The target is a bacterial peptidyl-prolyl cis-trans isomerase.

Target sequence: MPCTEKTGCRWITTSSASIDPAVITTSSGLQYVDLVVGLGVPVAAGQTVSVHYVGSRQNGDVFDTSLTRGTPFEFTLGQGHVIQGFDEGVVGMRVGGRRRLNIPADMAYAPNPPGGAPGGPLVFDVQLLKFW

Starting nanobody, numbered sequentially along its chain: QVQLVESGGGLVQAGGSLRLSCAASGRTISSYTVGWFRQAPGKERESVAAIGPGGDRTHYADSVKGRFTISRDNSKNTVYLQMNSLKPEDTAVYYCAAGRRLSYYEEDSYDYWGQGTQVTVSS

Computed backbone of the complex, before any changes:
């Protein structure tokens, strides 16, 4: 079932600074775009974040989201608590920002060795609520 | 669709070791995150360890870091938990679980669960 307002998926309303349409590709192959640029200092590896997220397959099917659970997801960046592309992709966000991550299969659920077929890439929309 | 069966539990003296196995059938789990959880009598079930599909990303609860090692053998469709330096506090039913969601440690990120295997550590 798609994640829509009718299904209870609603982002937290926040103040935003700007929209930045530039797509960034990192050296690992992760791609992202800041749909909303947040305010204040960027979050760094080692910090604990509180986020809402929507994870979907390439065809738009949502497979995981914090929005329908109603509770933000908290984790420490760079500690391997989540899939690799998410762990890398949240670094540098600012509070109130929303970022879309295009995560290649090898940074998500595909087997690491070449013998496995790549899964499709995953798309995560992430909203950074706070960090400490 | 995916059936998970834990084995290797038993009774062991404190300081001893056990190796748990989680054998999957019905479908390969090579693209799944696999986690071990445990539940002691009267306590909530808690995350123990988890391993991502490639085997190089792992998560451990603080209470087991340095003592437990999770590993996977995708050719056998099996995940292992090596438990060393066991303490009476490790006594619990240990469950294997598999999922394809963001978090390695939250129960809600796992779709398939085994029936559990008892581990008892005597003083």
């Amino acid at each position: 079932m798609p994640c829509t307002e009718k299904t209870g998926c609603r982002w937290i309303t926040t103040s935003s600074a700007s929209i930045d349409p530039a797509v960034i590709t990192t050296s690992s192959g992760l791609q992202y775009v800041d749909l909303v640029v947040g305010l204040g200092v960027p979050v760094a590896a080692g910090q604990t974040v509180s986020v809402h997220y929507v994870g979907s397959r390439q065809n738009g099917d949502v497979f995981d989201t914090s929005l329908t659970r109603g509770t933000p997801f908290e984790f420490t960046l760079g500690q391997g608590h989540v899939i690799q592309g998410f762990d890398e992709g949240v670094v540098g966000m600012r509070v109130g920002g929303r970022r879309r991550l295009n995560i290649p299969a090898d940074m998500a659920y595909a087997p690491n060795p070449p013998g496995g077929a790549p899964g499709g890439p995953l798309v995560f929309d992430v909203q950074l609520l706070k960090f400490w | 669709q995916v059936q998970l069966v834990e084995s290797g539990g038993g009774l062991v003296q404190a300081g001893g070791s056990l190796r748990l196995s989680c054998a999957a059938s019905g479908r390969t789990i090579s693209s799944y995150t696999v986690g071990w959880f445990r539940q002691a009598p009267g306590k909530e079930r808690e995350s123990v360890a988890a391993i991502g599909p490639g085997g190089d990303r792992t998560h451990y609860a603080d209470s087991v870091k340095g003592r437990f090692t999770i590993s996977r053998d995708n050719s056998k469709n099996t995940v292992y938990l090596q438990m060393n330096s066991l303490k009476p506090e490790d006594t619990a039913v240990y469950y294997c679980a598999a999922g394809r969601r963001l978090s390695y440690y939250e129960e809600d990120s796992y779709d398939y669960w085994g029936q559990g295997t008892q581990v008892t550590v005597s003083s």

The structures and binding effects described here are computed predictions, and none is an experimental measurement.

In the binder's CDR3, R100 grazes target F63 and Y109, while S103 rests against target F73. What do R100Q and S103A do together?

Prediction: The modelled interface improves, and this variant becomes the running best. Q100 lies against target Y109 and P118, and A103 keeps the F73 contact. The pose shifts: among other rearrangements, binder R101 gains a hydrogen bond to the target's F63 backbone, while binder R57 loses its salt bridge to target D87. Uncharged glutamine and nonpolar alanine may suit these ring surfaces, though their effects cannot be separated.

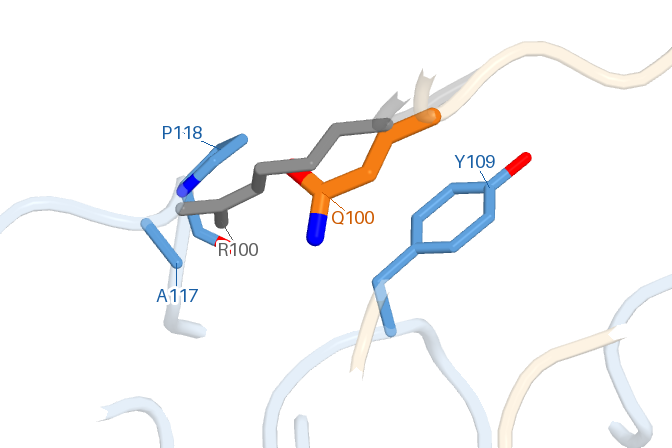
R100Q near target Y109, A117 and P118, with the old side chain gray, the new one orange and target residues blue. Throughout, dashed lines are the polar contacts of just the one model drawn; some don't hold up in repeat predictions, and the text doesn't count them.

G52 in the binder's CDR2 makes no lasting contact, and D108 in CDR3 forms a salt bridge with target R69. How does a variant with G52I and D108E fare?

Prediction: Predicted binding is much stronger, and both changes carry into the running best. I52 nestles against target H81, V82 and I83, E108 has no steady partner, and binder R57 regains its bridge to target D87. Added hydrophobic packing by I52 is a plausible reason, but neither change is tested alone.

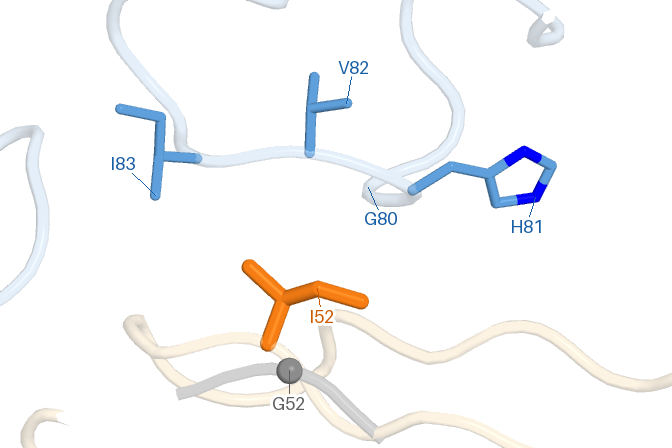
G52I beside target G80, H81, V82 and I83.

Binder I52 contacts target H81, V82 and I83, and binder Q100 meets target Y109 and P118. What follows from I52L with Q100R?

Prediction: The variant is predicted to bind far worse, and no reliable pose emerges. Leucine branches differently from isoleucine and may fit poorly, while arginine restores a charge near Y109. Either could contribute, and the running best keeps I52 and Q100.

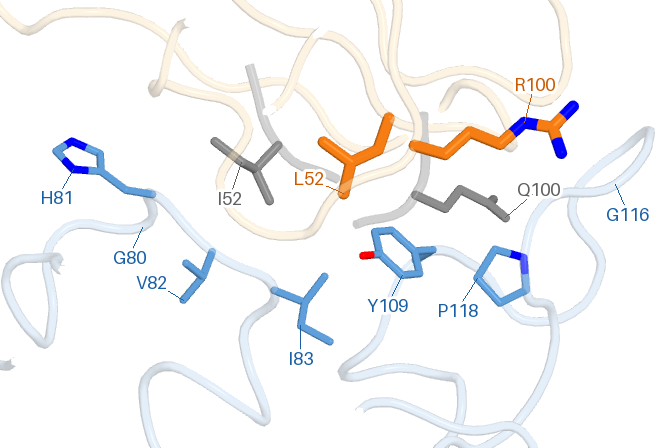
Q100R and I52L among target H81, V82, I83, Y109 and P118.

The binder's H59, in CDR2, leans on target H81. Its R101, in CDR3, contacts target D64 and hydrogen-bonds with F63 and Y109. What is the effect of H59D and R101F?

Prediction: The pair is predicted to destabilize the complex greatly, leaving the binder's placement uncertain. Both changes shift the binder's charge in the negative direction, which may be unwelcome at a site containing target D64 and D87. Phenylalanine also lacks arginine's side-chain hydrogen bond donors.

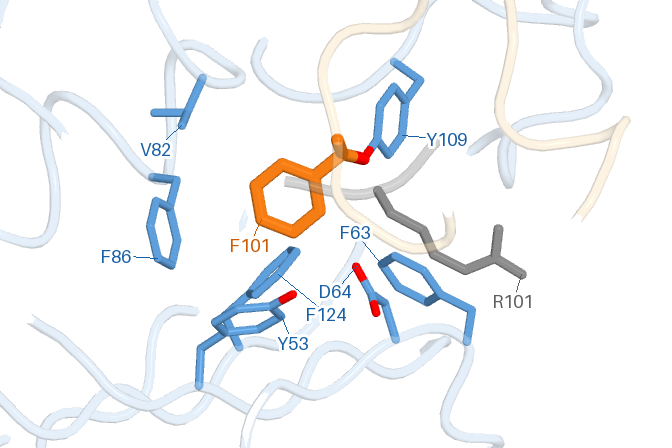
R101F with target F63, D64 and Y109.

In CDR3, binder Y104 touches target F73 and H81, while binder Y105 touches F73 and hydrogen-bonds to the target's E74 backbone. Do Y104R and Y105R help or hurt?

Prediction: Predicted binding is far weaker, with no dependable pose to inspect. Flexible, charged arginines probably substitute poorly for flat rings against target F73.

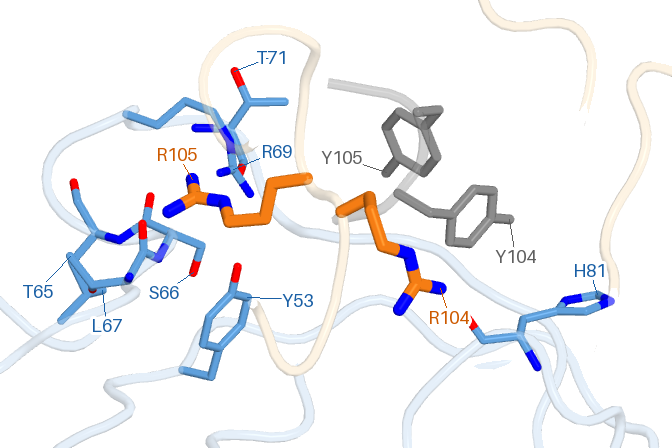
Y104R and Y105R overlaid on the running best's pose, near target Y53, R69 and H81.

Binder H59 sits against target H81, and binder A103 against target F73. What happens with H59N and A103M?

Prediction: The modelled interface deteriorates. N59 adds hydrogen bonds to target H81, and M103 reaches target Y53 and S66 as well as F73, but binder E106 stops packing against target R69. The added contacts do not explain the decline; the longer side chain at 103 may disturb its surroundings.

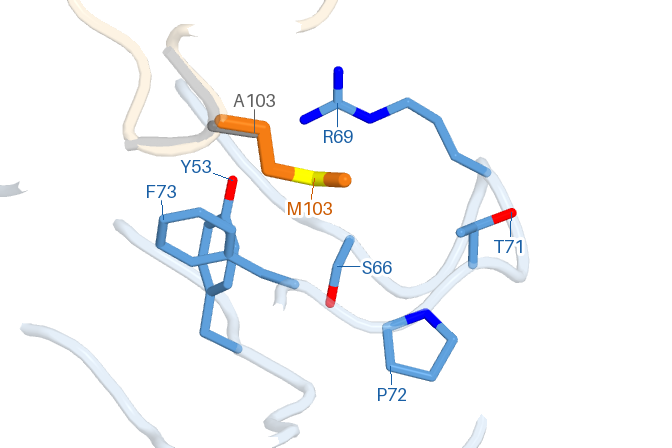
A103M among target Y53, S66, R69 and F73.

In the binder's CDR1, R27 brushes target A117 and P118, and T33 just reaches target Y109. How do R27G and T33R affect the complex?

Prediction: They are predicted to destabilize it substantially. G27 has no lasting contact, R33 hydrogen-bonds to target Y109, and binder L102 loses touch with target I83. Glycine may loosen CDR1, or the bulky new arginine may displace CDR3.

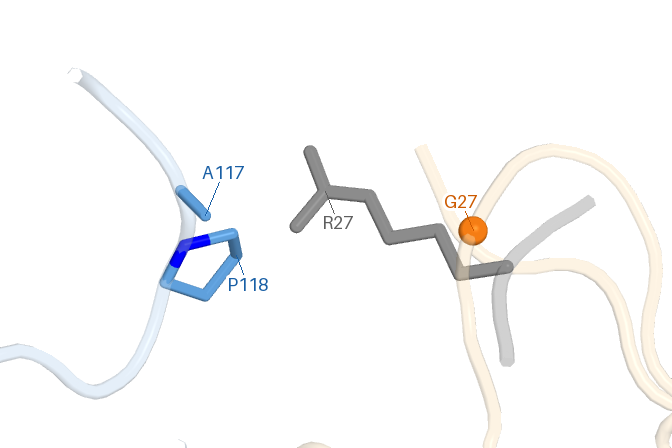
R27G next to target A117 and P118.

Binder R27 skims target A117 and P118, while binder Y105 engages target F73 and the E74 backbone. What comes of R27Y with Y105W?

Prediction: The modelled interface deteriorates sharply. Y27 finds target P114, but W105 holds no steady contact. In CDR2, I52 separates from target V82 and I83, and R57 loses its hydrogen bond to V82. Tryptophan is larger than tyrosine and lacks its hydroxyl, so a poor fit at 105 may unsettle the wider interface.

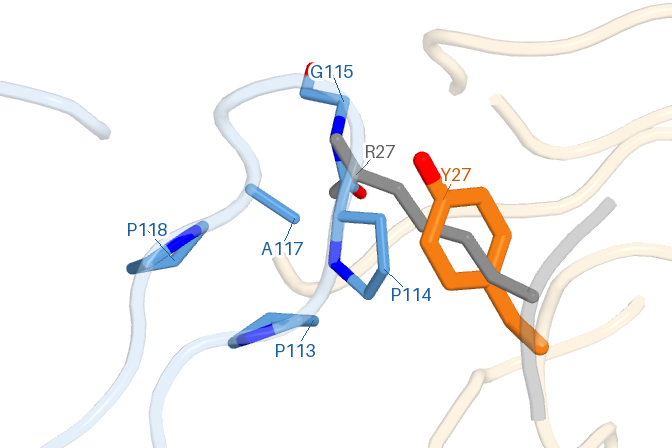
R27Y alongside target P114, A117 and P118.

Binder R57, in CDR2, contacts target G80 and Q84, hydrogen-bonds to the V82 backbone and pairs with D87. Binder R101 engages target F63, D64 and Y109. What do R57S and R101V bring?

Prediction: This variant is predicted to bind much worse, and its pose is unresolved. Serine and valine lack arginine's reach and charge, which probably matter beside the target's two aspartates.

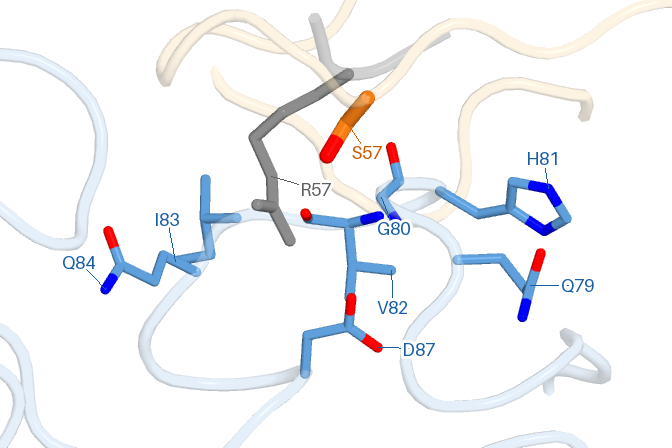
R57S overlaid on the running best's pose, near target G80, V82, Q84 and D87.

Next to R101 and its target partners F63, D64 and Y109, binder L102 sits in a pocket of target Y53, F73, V82, I83, F86 and F124. How does R101F with L102W compare with the running best?

Prediction: Modelled binding is much weaker, and no trustworthy pose appears. Tryptophan may overfill the pocket, although R101F also features in an earlier unfavorable variant and could account for the loss.

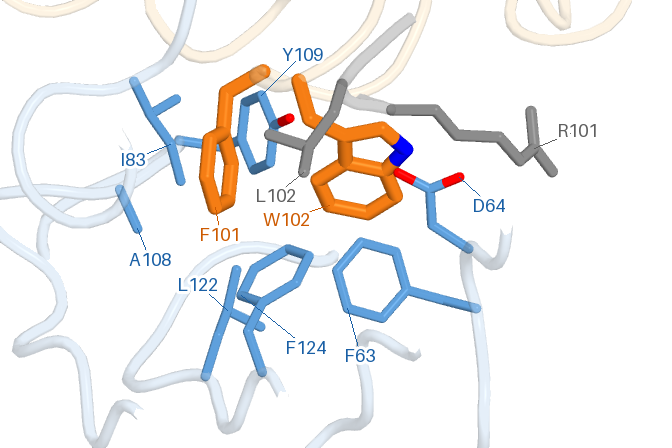
L102W and R101F overlaid on the running best's pose, near target F63, D64, Y109 and F124.

Binder S30, in CDR1, has no steady target partner, while binder A103 meets target F73. Where do S30N and A103N lead?

Prediction: The variant is predicted to bind worse. N30 only grazes target N112, and N103 stays against F73, but binder E106 loses its packing with target R69. The same loss accompanies A103M, suggesting that position 103 has little spare room.

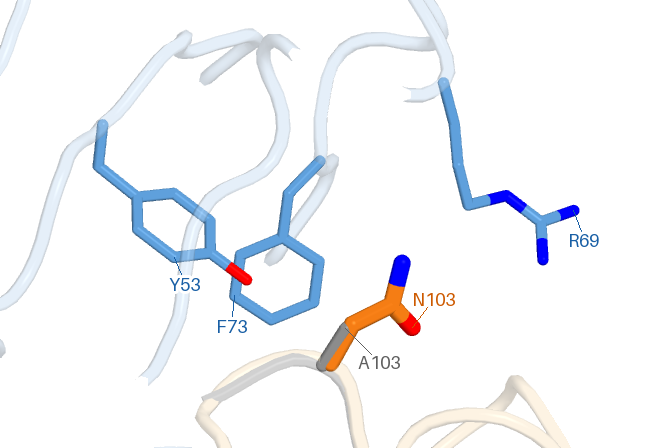
A103N with target Y53, R69 and F73.

Besides occupying the target's hydrophobic pocket, binder L102 hydrogen-bonds through its backbone to target D64, and its neighbor A103 touches target F73. What results from L102P and A103I?

Prediction: The changes are predicted to destabilize the complex severely, and the binder cannot be placed reliably. Proline has no backbone NH to donate to D64, and branched isoleucine may crowd the loop. Either might underlie the result.

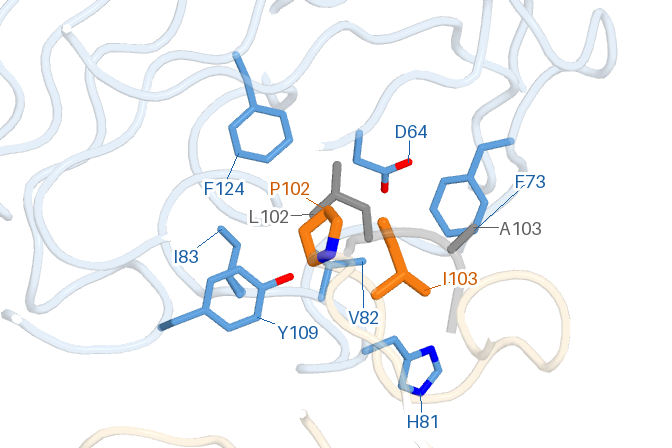
L102P and A103I among target D64, F73, V82, I83 and F124.

Binder Q100 rests on target Y109 and P118, and binder A103 on target F73. What is expected of Q100M with A103E?

Prediction: The modelled interface deteriorates markedly. M100 contacts target A117 and P118, and E103 forms a salt bridge with target R69. However, binder L102 leaves target F73, Y105 loses its hydrogen bond to target E74, and E106 its packing with R69. The new bridge may pull CDR3 out of position.

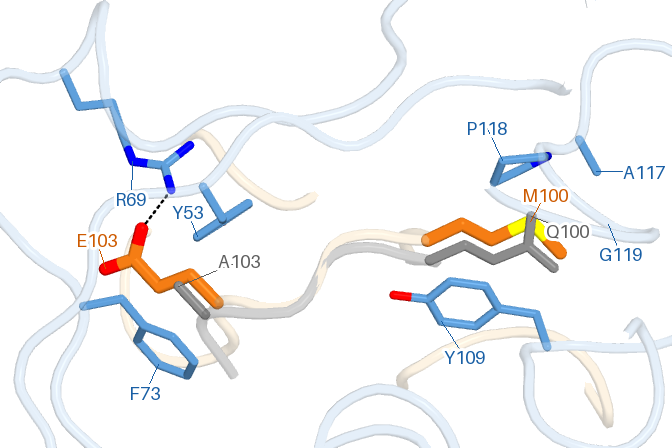
Q100M and A103E near target R69, F73, Y109, A117 and P118.

Binder I52 covers target H81, V82 and I83, and binder L102 occupies the adjoining hydrophobic pocket. How do I52A and L102Q turn out?

Prediction: Predicted binding is far weaker, without a credible pose. Alanine offers less packing surface, and burying glutamine's polar amide among nonpolar side chains is probably costly.

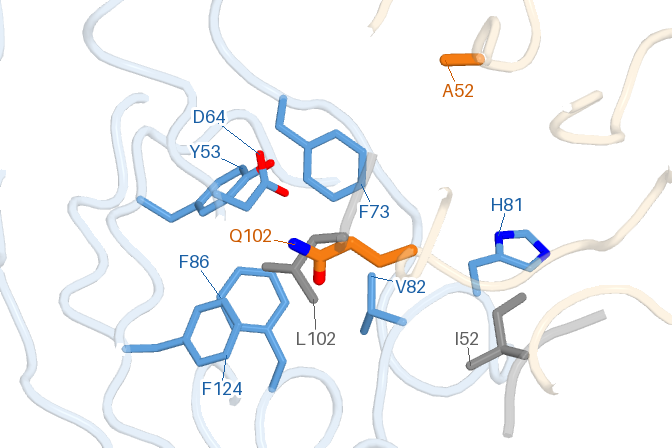
L102Q and I52A with target Y53, F73, H81, V82 and F86.

Binder S31, in CDR1, lightly touches target Y109 and A110, while binder Y105 holds target F73 and the E74 backbone. What do S31D and Y105D do?

Prediction: With both in place, the nanobody is predicted to bind much worse. D31 settles against target A110, but D105 has no lasting contact. Binder Q100 also parts from target P118, L102 from target I83, and E106 loses its packing with target R69. Removing the tyrosine ring may deprive CDR3 of a support.

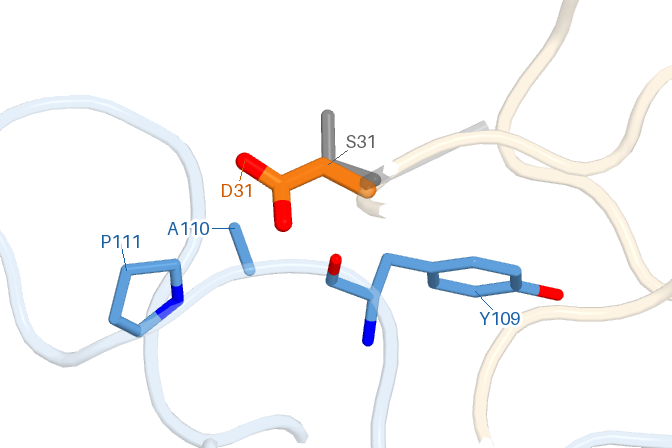
S31D beside target Y109, A110 and P111.

Binder S31 brushes target Y109 and A110, and binder R57 links target G80, V82, Q84 and D87. What is the outcome of S31G with R57K?

Prediction: The modelled interface deteriorates greatly. G31 still grazes target Y109, K57 keeps only target G80, and binder I52 loses target I83. Positive charge alone seems insufficient: lysine lacks arginine's broad hydrogen-bonding group, though S31G may contribute too.

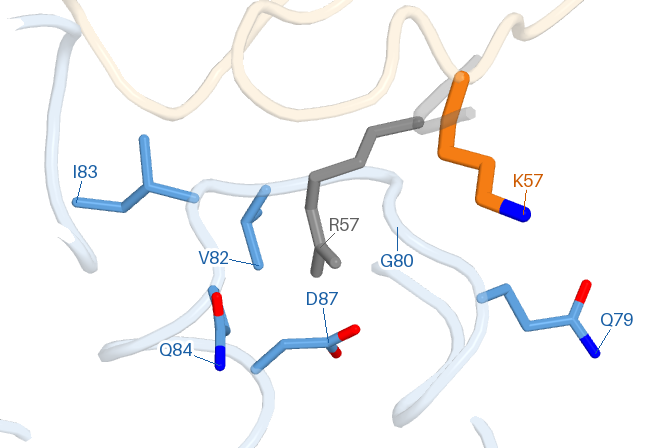
R57K near target G80, V82, Q84 and D87.

The best design overall carries G52I, R100Q, S103A and D108E. It has a confidently modelled interface and is predicted to bind far better than the start.

Final sequence: QVQLVESGGGLVQAGGSLRLSCAASGRTISSYTVGWFRQAPGKERESVAAIIPGGDRTHYADSVKGRFTISRDNSKNTVYLQMNSLKPEDTAVYYCAAGQRLAYYEEESYDYWGQGTQVTVSS

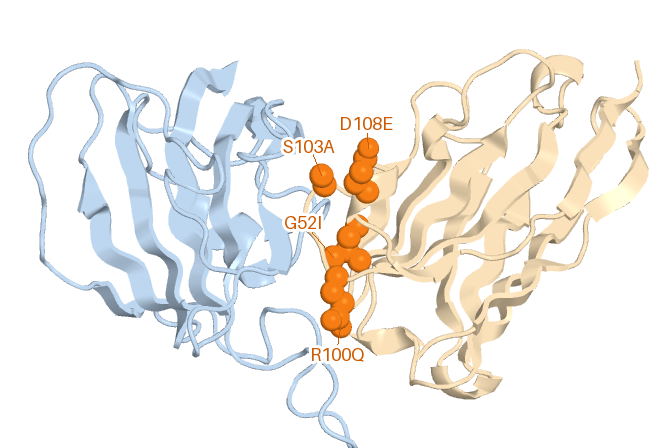
The whole final complex, with the target pale blue, the binder pale orange and side chains that differ from the start as orange spheres.

The predictions favor a binder that fills the target's hydrophobic pocket with leucine at 102 and covers target H81, V82 and I83 with isoleucine at 52. Around these, they favor arginine at 57 for target V82 and D87, arginine at 101 for target F63 and D64, and tyrosines at 104 and 105 against target F73. Neutral glutamine suits 100, beside target Y109 and P118, and small alanine suits 103, leaving binder E106 against target R69.

Because the changes come in pairs, these preferences are inferences. The predictions argue against bulky, polar or proline replacements at 102, larger residues at 103, charges in place of the tyrosines, and even similar-looking substitutes at 52, 57 and 105. Nor do they reward new CDR1 contacts that come with losses in the core.